The target was UPF0235 protein JJ873_06270 from Maricaulis sp.

Target sequence: MFETGSGQLDVRVRVTPKSAADSVEGLHVGADGKSALALRVRALPDKGKANKAVIALFADWARCAKRDIDVVRGATARIKTLRVSGSADQLTRIRQQLEALTHER

Starting antibody Fv, with heavy (HC) and light (LC) chains each numbered sequentially: VH: EVQLVESGGDLVKPGGSLKLSCAASRFTLSSYFMSWVRQTPDKRLEWVATITRTEGYAYYPDSVKGRFTISRDNAKNTLYLQMSSLRSEDTAMYYCARLRQLVMDYWGQGTSVTVSS VL: DVVMTQTPLSLPVSLGDQASISCRSSQSVKNGYYVDYLHWYLQKPGQSPKVLMYKVSNRFSGVSDRFSGSGSGTDFTLKISRVEAEDLGVYFCSQFIFLQATFGAGTKLELK

This is the structural model for those sequences.
Amino acid sequence: MFETGSGQLDVRVRVTPKSAADSVEGLHVGADGKSALALRVRALPDKGKANKAVIALFADWARCAKRDIDVVRGATARIKTLRVSGSADQLTRIRQQLEALTHER
Amino acid sequence: EVQLVESGGDLVKPGGSLKLSCAASRFTLSSYFMSWVRQTPDKRLEWVATITRTEGYAYYPDSVKGRFTISRDNAKNTLYLQMSSLRSEDTAMYYCARLRQLVMDYWGQGTSVTVSS
Amino acid sequence: DVVMTQTPLSLPVSLGDQASISCRSSQSVKNGYYVDYLHWYLQKPGQSPKVLMYKVSNRFSGVSDRFSGSGSGTDFTLKISRVEAEDLGVYFCSQFIFLQATFGAGTKLELK
Repeated sequence: MFETGSGQLDVRVRVTPKSAADSVEGLHVGADGKSALALRVRALPDKGKANKAVIALFADWARCAKRDIDVVRGATARIKTLRVSGSADQLTRIRQQLEALTHER
Repeated sequence: EVQLVESGGDLVKPGGSLKLSCAASRFTLSSYFMSWVRQTPDKRLEWVATITRTEGYAYYPDSVKGRFTISRDNAKNTLYLQMSSLRSEDTAMYYCARLRQLVMDYWGQGTSVTVSS
Repeated sequence: DVVMTQTPLSLPVSLGDQASISCRSSQSVKNGYYVDYLHWYLQKPGQSPKVLMYKVSNRFSGVSDRFSGSGSGTDFTLKISRVEAEDLGVYFCSQFIFLQATFGAGTKLELK
């Protein structure tokens, strides 16, 4: 679901557009066993509008700035990779918030 | 069946310290996020600490930050809450709870802390 | 901080009544983005809280189908179709945000 780099965190998300509300729905596990953070957005599947809505929703959920989030993969796909830039403490908190959604091992 | 048993609650004076324990059975404590939640005399519930699984990062509300420390001993499968600089407002029943995907799916029976002169 | 507001705070009922408990969230619910993390706990007399419902509408294992949860946005409802004696106690709604839980003040379900 996520990978850590220096000063950044890459987060795999699964996006459902045209929803009744913007929401973070937790973990989605695909048929391949790969997990992603499931997001719903009201925005239509116009790729620019959907990506803006995804960034805004994630920024609000993660309590980080929208300008610190980039869509680095899957700009036109339902599975996207968000790259979050920030301080070590901020990225650690976001990573732990994501980890809280995963299955215990 | 999962069990959580809190202990160490006592009557203490303001400014005092106390360490609570939560013994976990039938699951590996370090594989879960764990929380302490207190119930004040007016019956309201207040979250006071969370420890993350594996890496064990700790998070607190401002009301207790700097005074309370959550920790665990993986070998003893036991969660702790070290409380210092206790105030009358800290009087409560203290529960430990296991988190599963952000749900407190099991709670202990609680241990009572009274802070009074 | 997210404030969870429950109404009513006390709900007197007769056995067999339908009961309805409301929970409103101040922050994440305005944007709708935490709808799936709204949970209900029941504390029976003399007991610790126990999870009743998770993610709005899902019953925890062993919970009677007399309980149902619904809602979206800022407003959530727990319903009991036919109150039984085992249902008496205090119901708390909760939302988990930023690795922090916030709780409603509770609704005491009690006999008239």

All structures and binding effects described here were computed, and none was measured.

The first variant, HC F33Y with LC K55H and F98Y, greatly weakened predicted binding. HC F33 in CDR-H1 had packed against target E99 and A100, and LC F98 in CDR-L3 against target A62, R63, R93 and Q97, while LC K55 had no steady contact. An added hydroxyl may have crowded either ring's site, but the model could not place the complex reliably enough to tell.

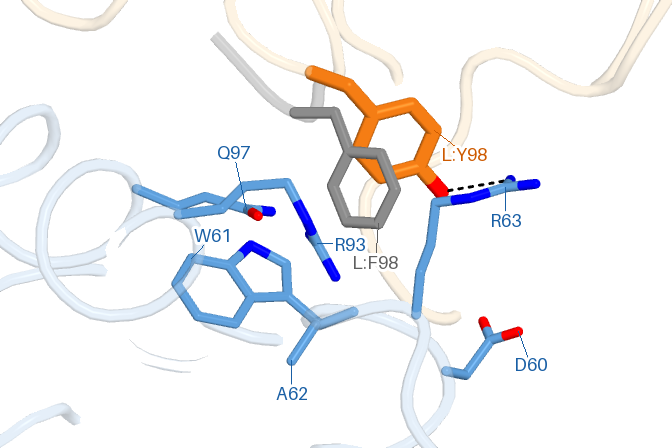
LC F98Y near target W61, R63, R93 and Q97, with the old side chain gray, the new one orange and target residues blue. Dashes in these pictures mark polar contacts in a single prediction; the text follows the consensus of the predictions, so the two can differ.

With HC T52S, LC Y34Q and LC D36N, binding would probably be compromised. HC T52 had hydrogen-bonded to and packed against target Q96, and LC Y34 had lain against target W61, bonding to its backbone. Neutralizing LC D36 removed a like charge beside target E25, but any relief may have been outweighed by losing a methyl and a ring. The resulting pose was uncertain.

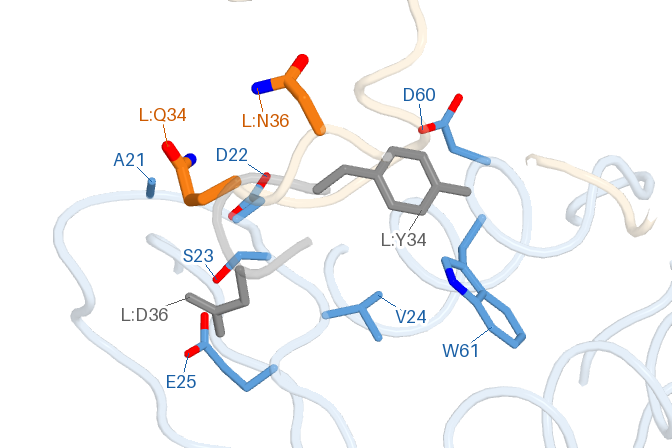
LC Y34Q and D36N near target V24, E25, D60 and W61.

For HC T52S with LC Y37R, the computed verdict was a heavy loss. LC Y37 in CDR-L1 had covered target E25, G26 and L101. Arginine might in principle pair with the glutamate, but it is a poor substitute for a ring against leucine. No dependable pose emerged, and the threonine substitution could have contributed.

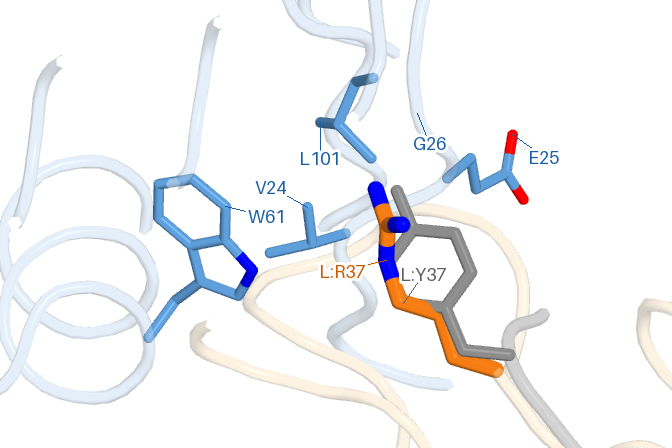
LC Y37R laid onto the earlier design's pose, near target E25, G26 and L101.

Honestly, HC Y57P and L99N with LC F98S looked like a step backward in the model. The proline kept tyrosine's contacts with target T92 and Q96, HC 99 still only grazed target E104, and the serine gave up most of phenylalanine's packing. Although hydrogen bonds appeared elsewhere, HC T52 and E55 lost theirs to target Q96, and HC E55 its salt bridge to target R95. I suspect proline distorted CDR-H2.

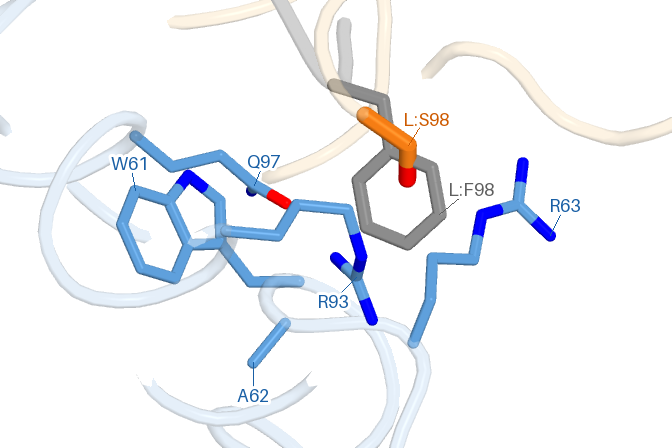
LC F98S near target A62, R63, R93 and Q97.

Predicted affinity after LC G32K and I97T stood above that of the starting design, so this variant became the incumbent. The lysine reached from CDR-L1 to brush target D22 and R42, where glycine had made no steady contact. The threonine lost isoleucine's faint touch on target R63, and LC Y37 slipped off target G26. Such marginal changes did not explain the gain.

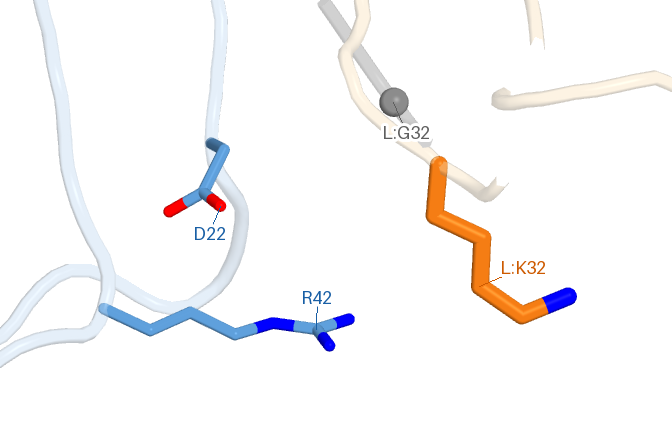
LC G32K near target D22 and R42.

Against the incumbent, HC F33G, T52P and L102G together were predicted to be far weaker, with no reliable pose. The original residues had gripped the target helix at Q96, E99, A100 and L101. Glycines leave no side chain to pack there, and proline lacks threonine's hydroxyl, so the variant probably stripped away much of that grip.

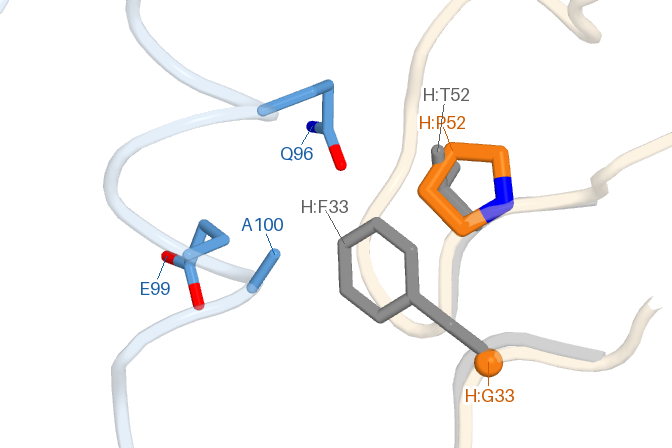
HC F33G and T52P laid onto the earlier design's pose, near target Q96, E99 and A100.

HC R53K and Y57I with LC F98G strengthened predicted binding, and all three were carried forward. The arginine in CDR-H2 had formed a salt bridge with target E99. Lysine paired with target E104 instead, while hydrogen-bonding to T102 and the E99 backbone, so a positive charge still sat between acidic residues. The isoleucine kept target Q96 but released T92. LC F98, by then packing only on target R63, gave way to a glycine that scarcely touched anything. That ring was evidently dispensable here, though no single substitution could be credited.

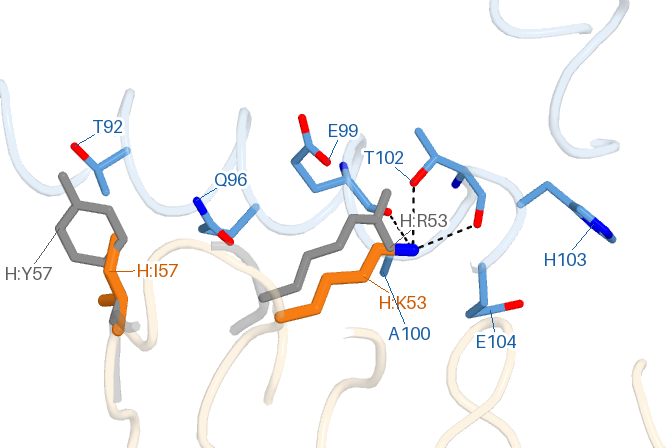
HC R53K and Y57I near target T92, Q96, E99, T102 and E104.

Had HC R100N, HC L102F and LC Y37S been adopted, binding would probably have been severely compromised. Asparagine could not reproduce the HC R100 salt bridge to target E104, serine offered little to replace tyrosine against target L101, and phenylalanine added bulk where leucine had met target A100. Without a trustworthy pose, these effects could not be separated.

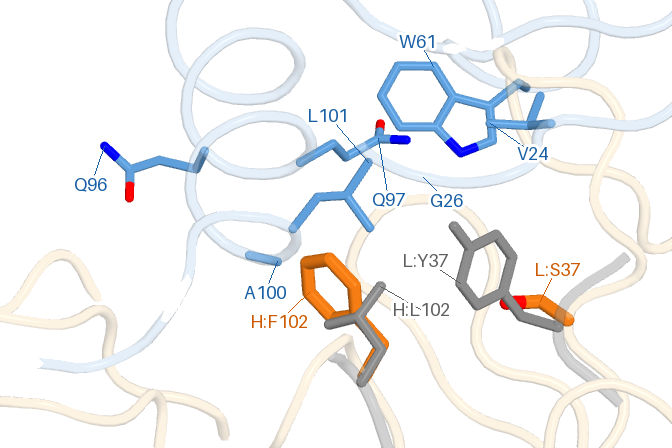
LC Y37S and HC L102F laid onto the earlier design's pose, near target V24, A100 and L101.

The computed verdict on LC V29S, N31G and Y37F was a gain, making this the new incumbent. LC 29 and 31 had no steady target contact before or after. Where tyrosine had packed on target L101, phenylalanine also reached V24 and E25, perhaps because a ring without a hydroxyl settled better on this partly nonpolar patch. LC Y33 picked up target R63, while HC Q101 lost its bond to the target L101 backbone. The other two substitutions may also have mattered by reshaping CDR-L1.

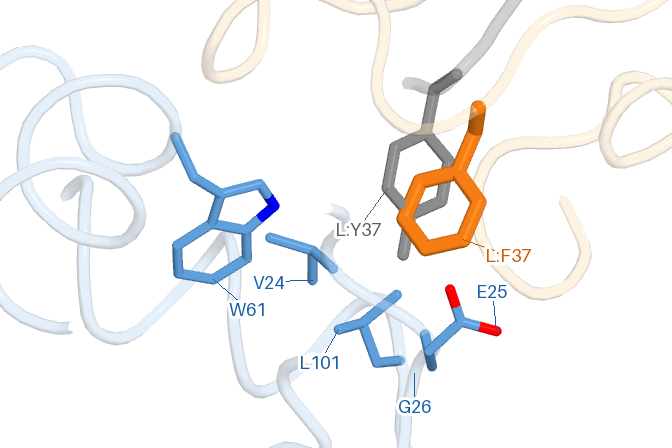
LC Y37F near target V24, E25 and L101.

The variant combining HC Y59H with LC F37W and L99F looked like a long step backward in the predictions. Histidine lost tyrosine's packing on target R93, and LC F99 kept target Q96 and Q97 but also released R93. Tryptophan held target L101 while trading V24 and E25 for G26. The whole pose shifted, breaking the links from HC R100 to target E104 and from HC Q101 to target H103. The larger rings may simply not have fitted.

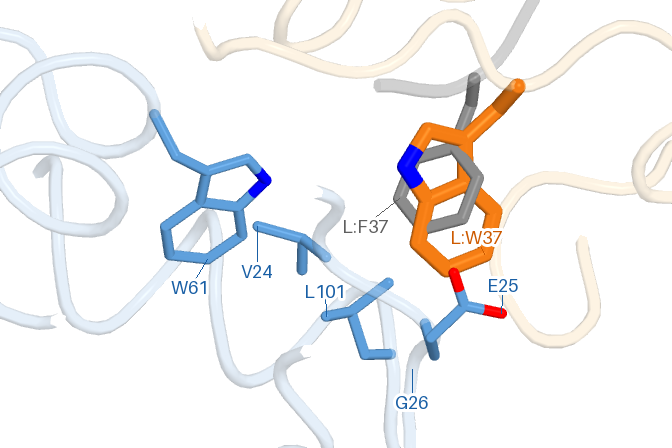
LC F37W near target V24, E25, G26 and L101.

After LC Y33N and D36L, predicted affinity stood about level with that of the incumbent, which was retained. The tyrosine had packed on target R63 and the aspartate on target V24, and neither replacement made a steady contact. HC Q101 exchanged its bond to target H103 for one to the L101 backbone. These CDR-L1 contacts therefore seemed to contribute little.

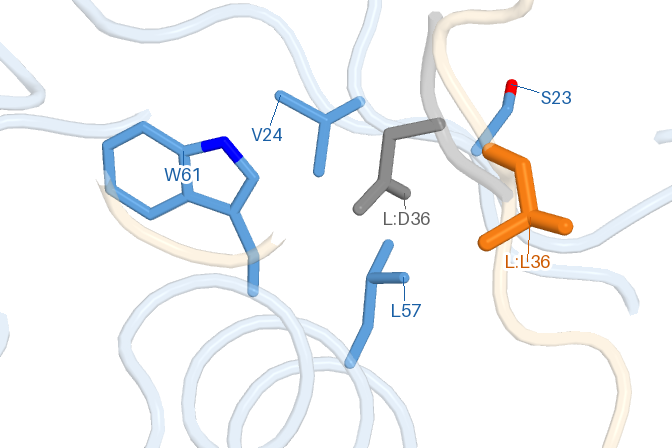
LC D36L near target S23, V24, L57 and W61.

LC T97W with L99E was modelled as far weaker than the incumbent. Tryptophan packed on target R63, as threonine by then did. Glutamate gained a salt bridge to that arginine and kept target R93, but abandoned leucine's packing on Q96 and Q97. An exposed ion pair probably did not repay the lost fit against the helix, although the bulky tryptophan could share the blame.

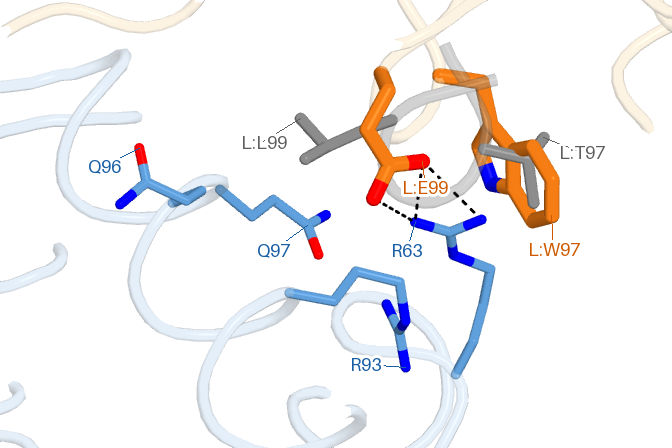
LC L99E and T97W near target R63, R93, Q96 and Q97.

HC F33R, Q101S and L102W sharply weakened predicted binding and left the complex without a credible pose. HC F33 had covered target Q96, E99 and A100, with HC L102 also on A100, while HC Q101 had packed on target L101 and bonded to H103. Putting a charge and a large indole over that small alanine may have spoiled a close fit, and serine was probably too short to replace glutamine.

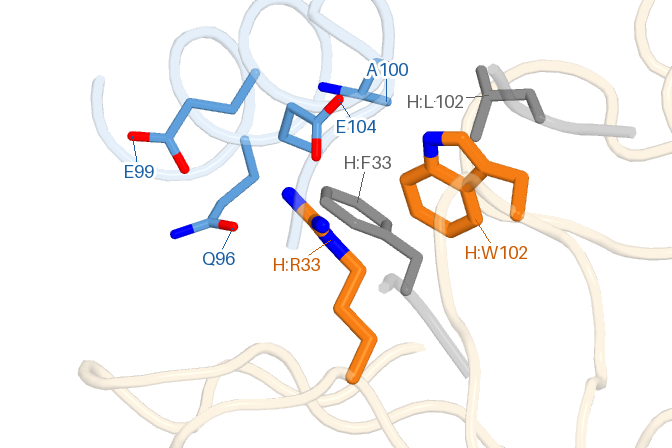
HC F33R and L102W near target Q96, E99 and A100.

Introducing HC E55S, I57G and L99I would probably have compromised binding badly. Serine gave up glutamate's salt bridge to target R95 and hydrogen bond to Q96, glycine barely reached Q96, and HC 99 lost its slight touch on target E104. HC T52 also let go of Q96 and HC R100 of E104, despite a new bond from HC Y59 to Q96. As in the Y57P variant, a loss accompanied the unravelling of CDR-H2 contacts around target R95 and Q96.

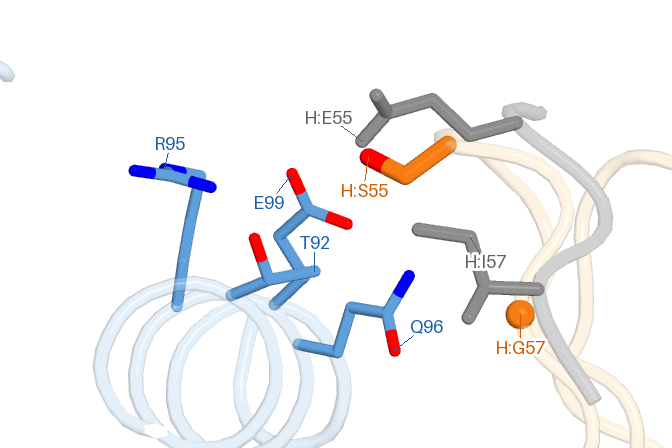
HC E55S and I57G near target R95, Q96 and E99.

For HC S31N and F33P with LC L99I, the predicted verdict was a large loss. HC S31 had only skimmed target E104, so the other substitutions were likelier causes. Proline removed the ring from target Q96, E99 and A100, and isoleucine branches closer to the backbone than the leucine that had fitted target R93, Q96 and Q97. The pose was too uncertain to confirm either idea.

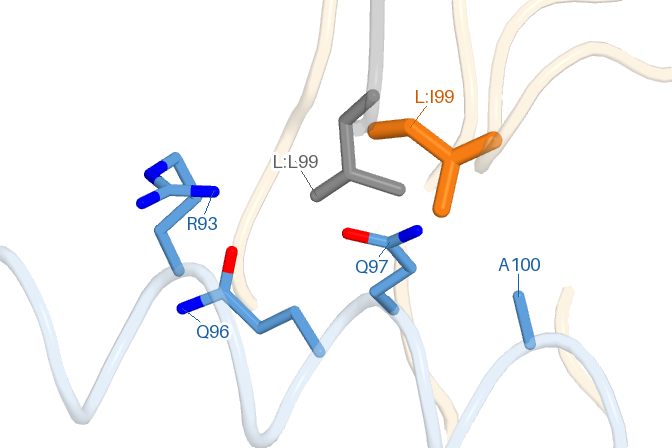
LC L99I near target R93, Q96, Q97 and A100.

Frankly, HC Q101T and L102F with LC D36F looked like a wash in the model, and the incumbent stayed. HC F102 spread from target A100 onto Q97 and L101, and LC F36 from target V24 onto L57, D60 and W61. Threonine kept target L101 but lost the bond to H103, while HC Y32 and R100 released target E104. Added packing may have offset those losses. Since HC L102F was tolerated here, it was unlikely to explain the earlier collapse with HC R100N and LC Y37S by itself.

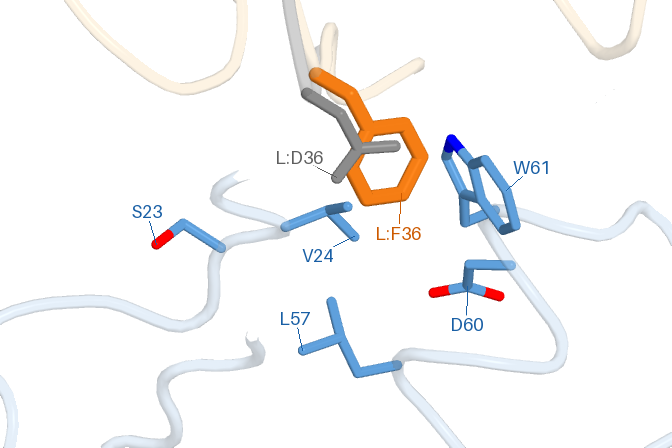
LC D36F near target V24, L57, D60 and W61.

Modelled affinity after LC Y33V, T97I and L99R stood far below that of the incumbent, and no convincing pose was found. LC Y33 and T97 had both packed on target R63, but the former had proved replaceable and the latter had begun as isoleucine. That pointed tentatively to LC R99, which replaced a fitted leucine with a positive charge near target R63 and R93.

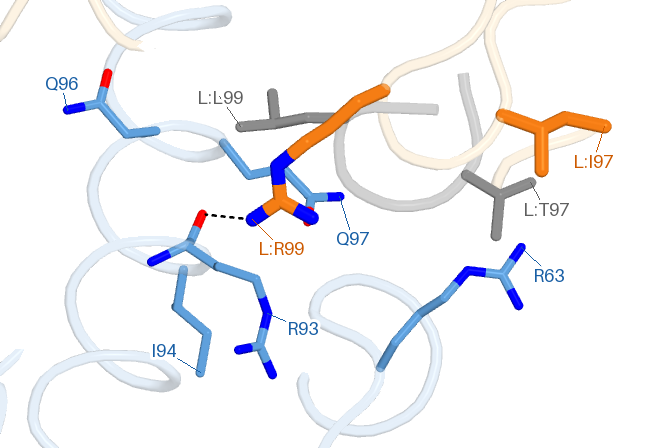
LC L99R and T97I near target R63, R93, Q96 and Q97.

The best design overall carried HC R53K and Y57I with LC V29S, N31G, G32K, Y37F, I97T and F98G. It was predicted to bind far better than the starting design, with a confidently modelled interface.

Final sequence: VH: EVQLVESGGDLVKPGGSLKLSCAASRFTLSSYFMSWVRQTPDKRLEWVATITKTEGIAYYPDSVKGRFTISRDNAKNTLYLQMSSLRSEDTAMYYCARLRQLVMDYWGQGTSVTVSS VL: DVVMTQTPLSLPVSLGDQASISCRSSQSSKGKYYVDFLHWYLQKPGQSPKVLMYKVSNRFSGVSDRFSGSGSGTDFTLKISRVEAEDLGVYFCSQFTGLQATFGAGTKLELK

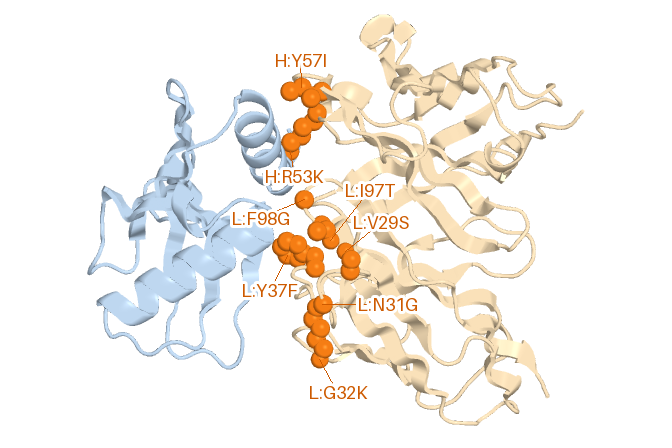
The whole final complex, with the target pale blue, the binder pale orange and side chains that differ from the start as orange spheres.

For this target, the predictions favored a close fit along the helix from R93 to L101, with charged partners on its flanks. That meant phenylalanine at HC 33 over target Q96, E99 and A100, leucine at LC 99 against target R93, Q96 and Q97, and leucine or phenylalanine at HC 102. Every variant that replaced HC F33, HC T52 or LC L99 fared worse, though always alongside other substitutions. At LC 37, the best design placed phenylalanine against target V24 and L101, whereas variants with arginine, serine or tryptophan fell well short.

Among polar contacts, the models favored HC T52 and E55 bonding to target Q96, supported by isoleucine or tyrosine at HC 57, and the acid at HC 55 facing target R95. They also favored a basic residue at HC 53 near target E99 and E104. The bonds from HC R100 and Q101 to target E104 and H103 could apparently be traded for packing, and LC 33, 36 and 98 left room for change. What the predictions discouraged was hollowing out the side chains on the helix, adding tryptophan at the interface, or putting a charge at HC 33, LC 37 or LC 99, even with an opposite charge nearby.